# Shaping a nanobody against a core-binding domain

A tryptophan, the only one in the target's sequence, sits on a helix at the site we are studying. The target is the core-binding (CB) domain-containing protein from Bacillales, possibly just one domain of it, and the binder is a nanobody. Nothing here was measured: every structure and every effect on binding comes from a model.

Target sequence: MQKKSDFENWLNNSTSLSSSTISKYSGAINTMSKELSNYSYIEGSLYNLTDPGEIEGKLRKYLSIPEYCEKDRRGNRMYSNALKYYIAYSKELGSVLRNN

Starting nanobody: QVQLQESGGGLVQAGGSLRLSCAVSGIDVSASNMYWYRQAPGKQRELVAIIFTFDLKNYADSAKGRFTISRDNTKNTVYLQMDNLKPEDTAVYYCNARAGGRDYWGQGTQVTVSS

Modelled complex:
Amino acid sequence: MQKKSDFENWLNNSTSLSSSTISKYSGAINTMSKELSNYSYIEGSLYNLTDPGEIEGKLRKYLSIPEYCEKDRRGNRMYSNALKYYIAYSKELGSVLRNN
Amino acid sequence: QVQLQESGGGLVQAGGSLRLSCAVSGIDVSASNMYWYRQAPGKQRELVAIIFTFDLKNYADSAKGRFTISRDNTKNTVYLQMDNLKPEDTAVYYCNARAGGRDYWGQGTQVTVSS
Repeated sequence: MQKKSDFENWLNNSTSLSSSTISKYSGAINTMSKELSNYSYIEGSLYNLTDPGEIEGKLRKYLSIPEYCEKDRRGNRMYSNALKYYIAYSKELGSVLRNN
Repeated sequence: QVQLQESGGGLVQAGGSLRLSCAVSGIDVSASNMYWYRQAPGKQRELVAIIFTFDLKNYADSAKGRFTISRDNTKNTVYLQMDNLKPEDTAVYYCNARAGGRDYWGQGTQVTVSS
């Protein structure tokens, strides 16, 4: 819940997306979370992930499932675009870059 | 150390074109979210254009159809092509990078559009 609203706030403050599109994208992350969890590709929500590379890996997993690849195509890339924006958001997340 | 330096501003007649450049060092523009903002005298700084990873692009309503954001990863440089310029586009234009919870800003480049 808090991670979803943080993402929505970021979309509102950092992009030109409409409020309708923001709601669709933030909701799509929850839908994809349930779908991936049913395949045991994640535990819980995609909103728990903060590493851009790990999130990108989940995007590839999602689109590797024919049912979800087709759903994304029918939905004008709504699901893949939602997760791409979440990856962009994760690249702006702060304060954890102390190791390297 | 991350550094951004804008260039390409100047004086242009209405209807004309300018291309702004933002040369970046210290981070890869290919892996970063890159923003253009502008600020006219007496106004708040406002978003103009964004290029995110996966080449996702956003434009403010005032820029749509006239401005194009792009990047050249080999030069580590972001561009703002501004066409059909109007006096209302007169402002200082700023390049901004957001990475790892930090904001990085250039010094700005002045664009002045005369009628």

Numbering runs sequentially along each chain, without an antibody scheme. The tryptophan is the target's Trp10, and the nanobody meets the surface around it with its three binding loops, CDR1, CDR2 and CDR3. Each step makes one or more swaps in the working design, the best nanobody so far, and is compared with it.

## The hydrogen bonds across the interface

Step 1. What is the binding verdict on N33W/N58S/G101K? Prediction: strongly unfavorable, with much weaker binding.

In the starting design, CDR1's Asn33 hydrogen-bonds to the target's Glu92 and Ala88 backbone. CDR2's Asn58 bonds to the target's Tyr85 and Ser16 backbone, and CDR3's Gly101 pairs backbone to backbone with the target's Glu92 and Leu93. The variant cannot be placed reliably. Tryptophan may crowd the interface and serine may fall short, but we cannot apportion blame.

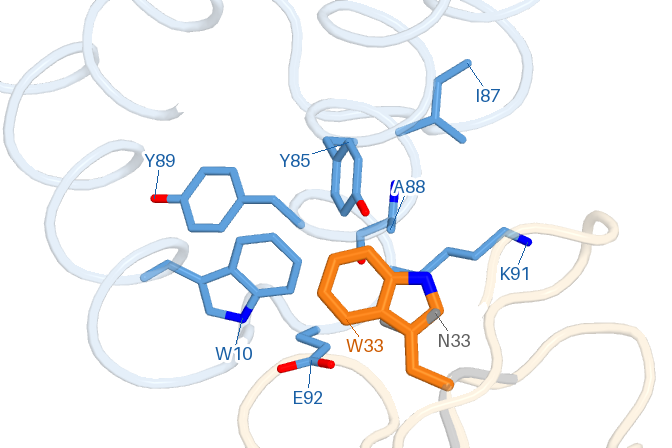
N33W laid onto the earlier pose near target Trp10, Ala88 and Glu92, with the old side chain gray, the new one orange and target residues blue. Only one of the repeated predictions is pictured each time, with dashes for its possible hydrogen bonds; the discussion ignores those that don't recur across predictions.

## Along CDR2

Step 2. Would we regret ordering F54N? Prediction: very probably, as binding gets far worse.

The binder's Phe54 rests against the target's Glu56, Lys84 and Ile87. Even charged residues have hydrocarbon stretches that a ring can cover. Small, polar asparagine probably cannot replace that surface, and the model finds no convincing complex.

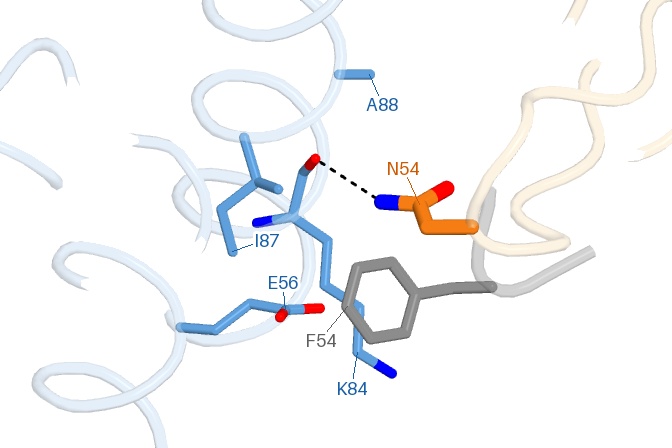
F54N beside target Glu56, Lys84, Ile87 and Ala88.

Step 3. Suppose T53R were present: would the nanobody become a poorer binder? Prediction: yes, a poorer one.

The binder's Thr53 leans on the target's Lys91. Arginine gives that up for a salt bridge to the target's Glu56. An exposed ion pair competes with water, so it may not repay the lost packing.

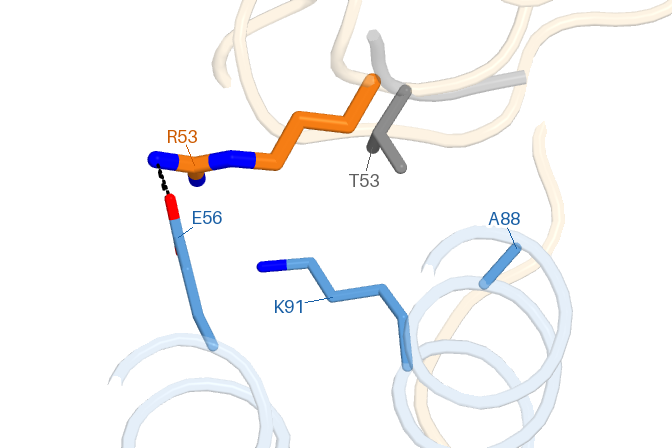
T53R with target Glu56, Ala88 and Lys91.

Step 4. In what direction, if any, does K57I move binding? Prediction: upward.

Neither lysine nor isoleucine at this CDR2 position keeps a steady hold on the target, so contacts do not explain the gain. A branched side chain might steady the binder's own strand. K57I joins the working design.

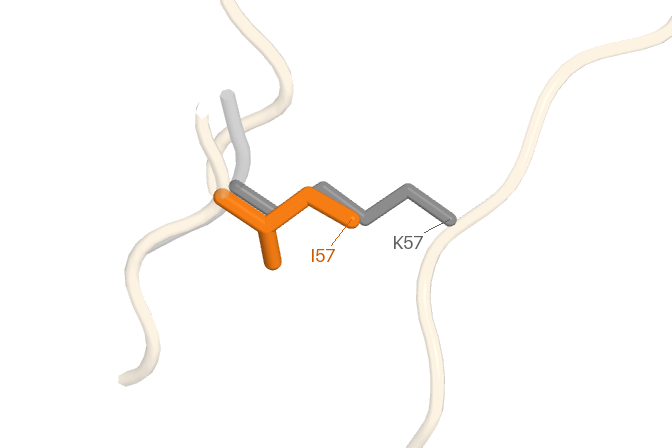
K57I, with no target residue close enough to be drawn.

## The loops facing the target's last helix

Step 5. Relative to the working design, is A31L/R98L/G101S a tighter or a looser binder? Prediction: much looser.

The backbone of CDR1's Ala31 bonds to the target's Lys91. In CDR3, Arg98 lies against the target's Glu92, and Gly101 makes its backbone pairing. No trustworthy pose remains after the swaps. Lost charge, added bulk or a less flexible loop could each contribute.

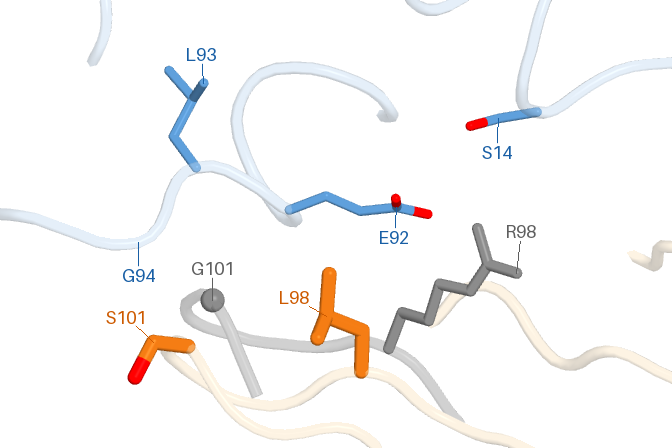
R98L and G101S laid onto the earlier pose near target Ser14, Glu92, Leu93 and Gly94.

Step 6. What does F54D do to binding? Prediction: decline.

Of the ring's target partners, aspartate keeps only Lys84. The binder's Thr53 gains a hydrogen bond to the target's Lys91, but Ala31 loses its own, and the binder's Phe52 slips off the target's Thr15. Lost nonpolar surface is again the likely cost, although the contacts do not say why aspartate fares less badly than asparagine.

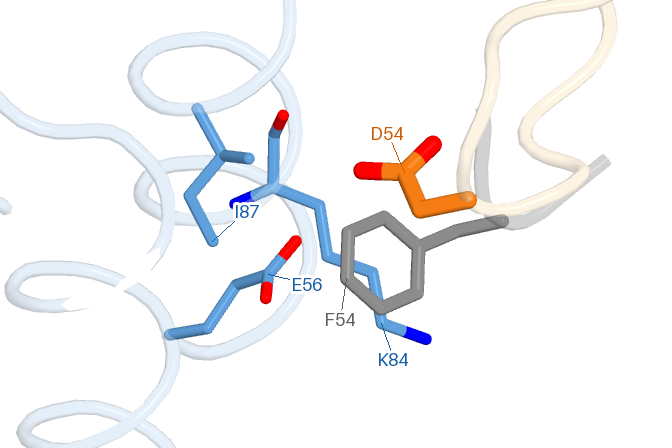
F54D beside target Glu56, Lys84 and Ile87.

Step 7. What is the verdict on F54M/N58R/G100T? Prediction: unfavorable, with weaker binding.

Methionine retains the target's Lys84 and Ile87 and trades Glu56 for Leu59. Arginine bonds to the target's Ser16 and reaches Leu17, but lacks asparagine's bonds to Tyr85 and the Ser16 backbone. In CDR3, threonine preserves Gly100's backbone bond to the target's Lys91. The CDR2 changes look the likelier culprits, though neither is isolated.

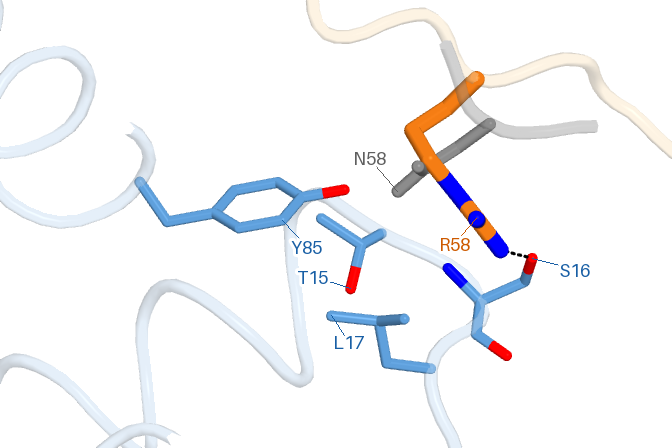
N58R with target Thr15, Ser16, Leu17 and Tyr85.

Step 8. Is L56I an order we would regret? Prediction: probably, as binding gets worse.

At this CDR2 position, both side chains touch the target's Lys84 and Tyr85, so the partners offer no explanation. Isoleucine branches closer to the backbone and may simply fit less snugly.

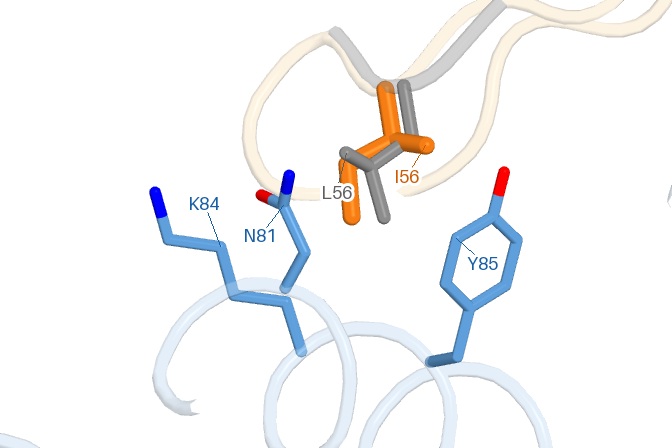
L56I near target Asn81, Lys84 and Tyr85.

Step 9. With N33T/R98G/A99V present, would we have a poorer binder? Prediction: yes, a far poorer one.

The binder's Asn33 and Arg98 both engage the target's Glu92, while Ala99 in CDR3 only grazes the target's Lys91. The variant's placement is too uncertain to read. Shortening both glutamate partners is a plausible cause, but valine could matter too.

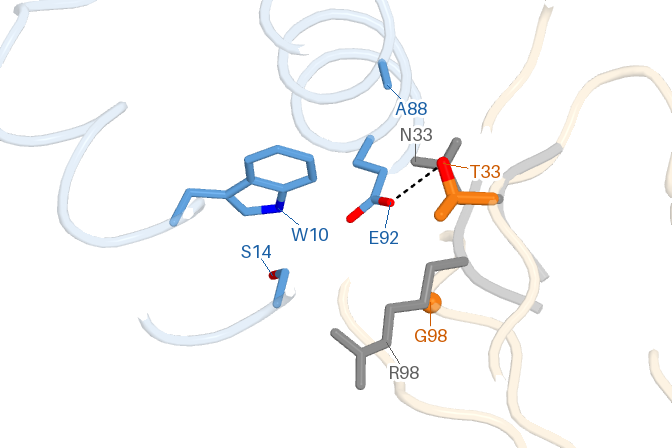
N33T and R98G near target Trp10, Ser14, Ala88 and Glu92.

Step 10. Which way, if any, does R98S move binding? Prediction: sharply downward.

Here position 98 changes alone. Serine still touches the target's Glu92, and elsewhere the binder's Asn58 stops packing against the target's Ser16. Those modest changes hardly explain so large a fall. I infer that a long, positive side chain matters beside the glutamate, which also fits the results with leucine and glycine.

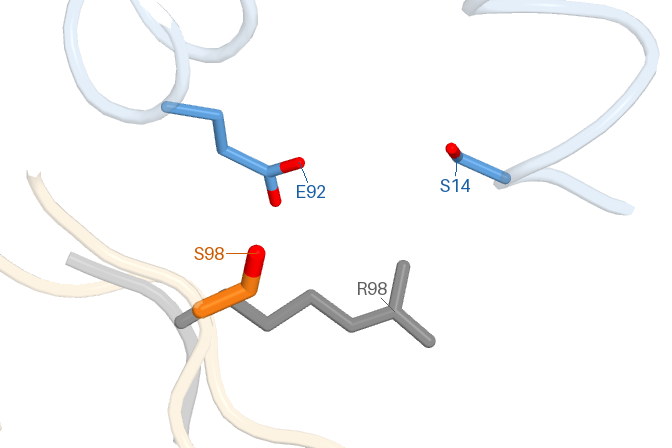
R98S with target Ser14 and Glu92.

## The aromatic contacts

Step 11. Is F52E tighter or looser than the working design? Prediction: far looser.

CDR2's Phe52 nestles among the target's Trp10, Thr15, Tyr85 and Ala88. Glutamate would have to shed water to enter this largely nonpolar patch, with no positive partner among those residues. That probably explains why no dependable complex emerges.

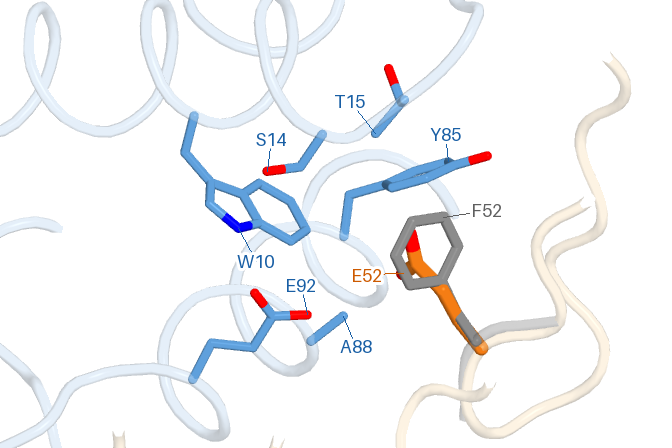
F52E laid onto the earlier pose among target Trp10, Ser14, Thr15, Tyr85, Ala88 and Glu92.

Step 12. What verdict describes the effect of F54W on binding? Prediction: decline.

Tryptophan keeps the target's Glu56 and Lys84 and reaches Leu59, but leaves Ile87. Being aromatic is evidently not enough; the larger ring system may sit less well against the helix.

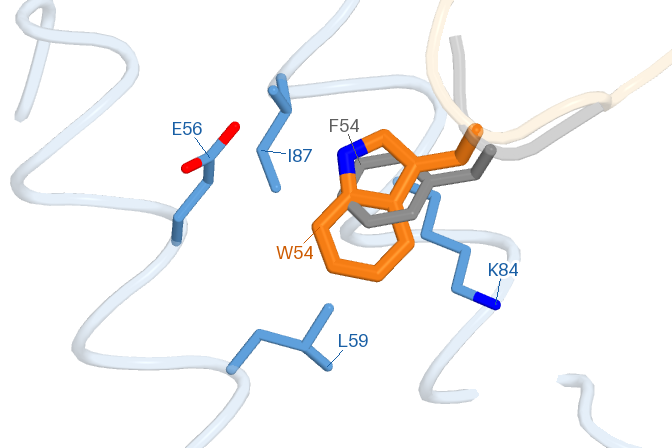
F54W with target Glu56, Leu59, Lys84 and Ile87.

## Around the target's Lys91

Step 13. What is the binding verdict on T53V/R98K/G100Y? Prediction: favorable, with stronger binding.

Valine replaces threonine's hydroxyl with a methyl, keeping the target's Lys91 and adding Ala88. Lysine preserves the positive charge against the target's Glu92. Tyrosine retains the backbone bond to Lys91 and also meets the target's Pro52.

Elsewhere, the binder's Phe52 gains the target's Ser14, while Asn58 loses its packing on the target's Ser16. Extra nonpolar contact may explain the gain, but no swap can claim it alone. All three enter the working design.

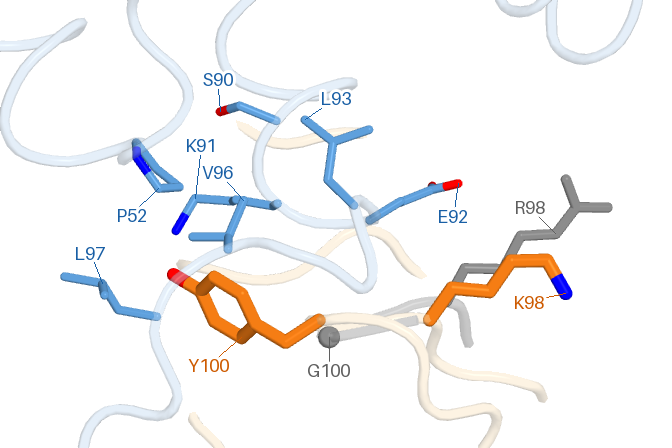
G100Y and R98K near target Pro52, Lys91, Glu92 and Leu93.

Step 14. Would we regret ordering V53P/N58D/Y100R? Prediction: very likely, as binding gets much worse.

The model cannot settle on a pose. Proline may distort CDR2 where valine meets the target's Ala88 and Lys91. Aspartate lacks the hydrogen-bond donor that asparagine offers the target's Ser16 backbone, and arginine brings positive charge near Lys91. Any of these could hurt.

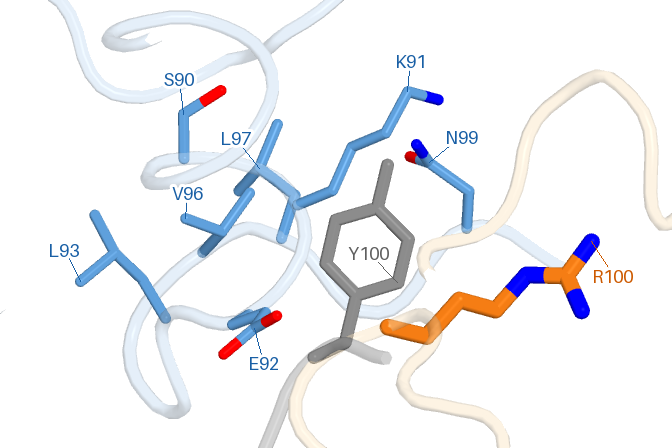
Y100R laid onto the earlier pose near target Lys91, Glu92, Val96 and Leu97.

Step 15. Suppose we make only Y100K: is the nanobody a poorer binder? Prediction: yes, much poorer.

The binder's Tyr100 touches the target's Pro52 and bonds through its backbone to Lys91. With lysine, there is no reliable pose to inspect. Since glycine served here earlier, losing the ring seems an incomplete explanation. Positive charge near the target's Lys91 may be unwelcome, consistent with the arginine variant.

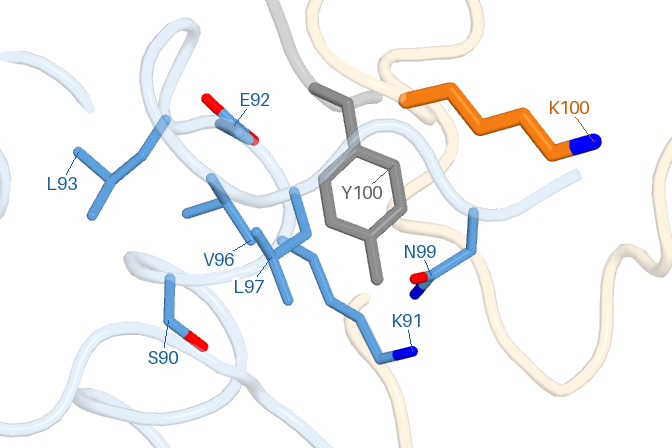
Y100K laid onto the earlier pose near target Lys91, Glu92, Val96 and Leu97.

## The two flanks of CDR2

Step 16. In what direction, if any, does I50Q move binding? Prediction: none; it stays about where it was.

The binder's Ile50 only brushes the target's Ser14, whereas glutamine bonds to its backbone. The binder's Tyr59 gains a backbone bond to the target's Ser16, and Asn33 packs against the target's Glu92. However, the binder's Phe52 leaves Ser14, and Asn58 loses the target's Thr15 and Ser16 backbone. Gains and losses appear to cancel, and the working design keeps isoleucine.

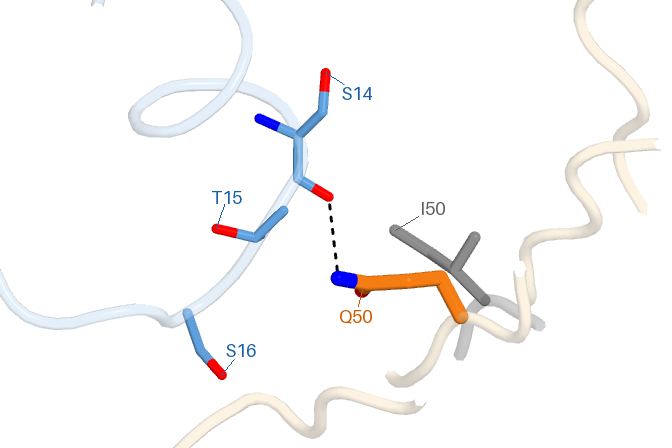
I50Q beside target Ser14, Thr15 and Ser16.

Step 17. Is F54Y a tighter or a looser binder than the working design? Prediction: neither; affinity is about the same.

Tyrosine still covers the target's Lys84 and Ile87, and swaps packing on Glu56 for a hydrogen bond. The binder's Asn33 also gains packing on the target's Glu92. A six-membered ring seems to be what suits this spot, with the hydroxyl adding little. Phenylalanine stays.

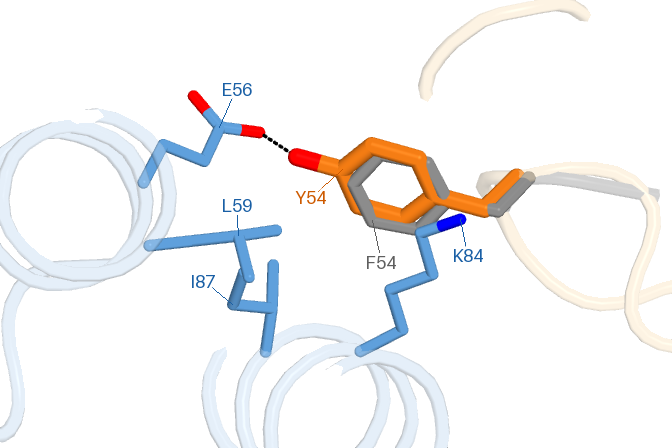
F54Y with target Glu56, Leu59, Lys84 and Ile87.

Step 18. What follows for binding from F54K/L56V/Y59E? Prediction: decline, and a steep one.

The binder's Phe54 and Leu56 flank the target's Lys84, while Tyr59 only skims the target's Ser16. The variant yields no credible pose. Lysine may repel Lys84 and valine may be too short, though glutamate cannot be cleared.

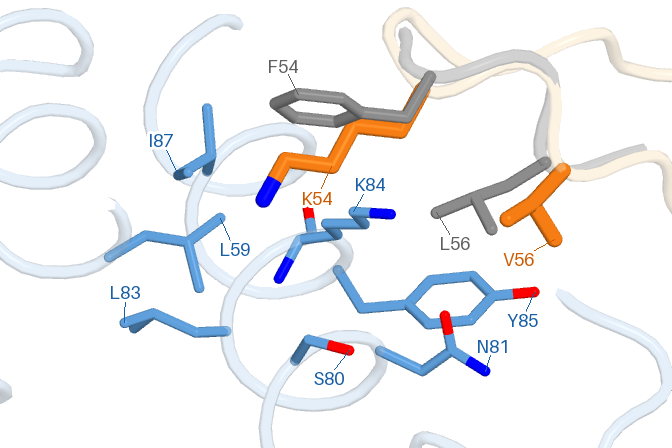
F54K and L56V laid onto the earlier pose near target Leu59, Lys84, Tyr85 and Ile87.

Step 19. What is the verdict on I50T? Prediction: favorable, with stronger binding.

Like isoleucine, threonine scarcely reaches the target's Ser14, so the changes lie with its neighbors. The binder's Tyr35 and framework Leu47 now pack against Ser14, and Asn33 against the target's Glu92, while Phe52 loses the target's Thr15. The smaller side chain may let the surrounding surface settle closer. I50T is carried forward.

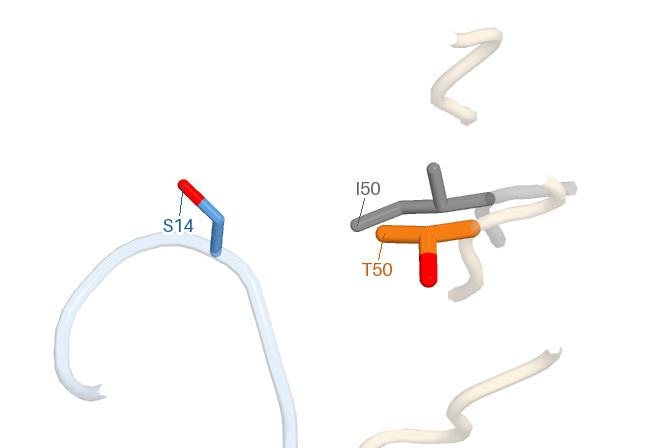
I50T beside target Ser14.

## The assembled interface

The best design overall carries I50T/T53V/K57I/R98K/G100Y. It is predicted to bind far better than the start, and the model is confident about its interface.

Final nanobody: QVQLQESGGGLVQAGGSLRLSCAVSGIDVSASNMYWYRQAPGKQRELVATIFVFDLINYADSAKGRFTISRDNTKNTVYLQMDNLKPEDTAVYYCNAKAYGRDYWGQGTQVTVSS

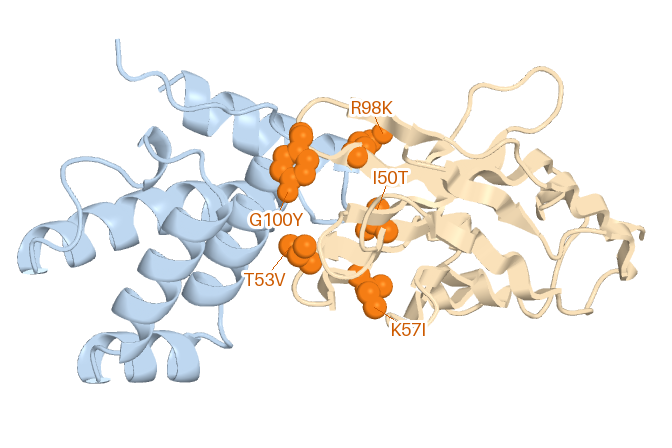
The whole final complex, with the target pale blue, the binder pale orange and side chains that differ from the start as orange spheres.

So what does this target want? The predictions favor a nonpolar CDR2 face. That means phenylalanine at binder position 52 against the target's Trp10, Tyr85 and Ala88, phenylalanine or tyrosine at 54 over Lys84 and Ile87, and leucine at 56 beside Lys84 and Tyr85. They also favor threonine at binder position 50 and isoleucine at 57, both apparently acting indirectly.

Around that face, the binder's Asn33 and Tyr35 hydrogen-bond to the target's Glu92, with a long, positive side chain at binder position 98 alongside. The binder's Asn58 holds the target's Ser16 and Tyr85, while binder positions 100 and 101 pair with the backbone of the target's Lys91 and Glu92. The binder's Val53 and Tyr100 are favored as a package with Lys98. The asparagines and Gly101 look worth keeping, although none was changed alone.

The predictions argue against glutamate at binder position 52, arginine at 53, small polar residues or tryptophan at 54, isoleucine at 56, a short neutral residue at 98 and positive charge at 100. On this surface, they reward well-fitted packing more than an added hydrogen bond or salt bridge.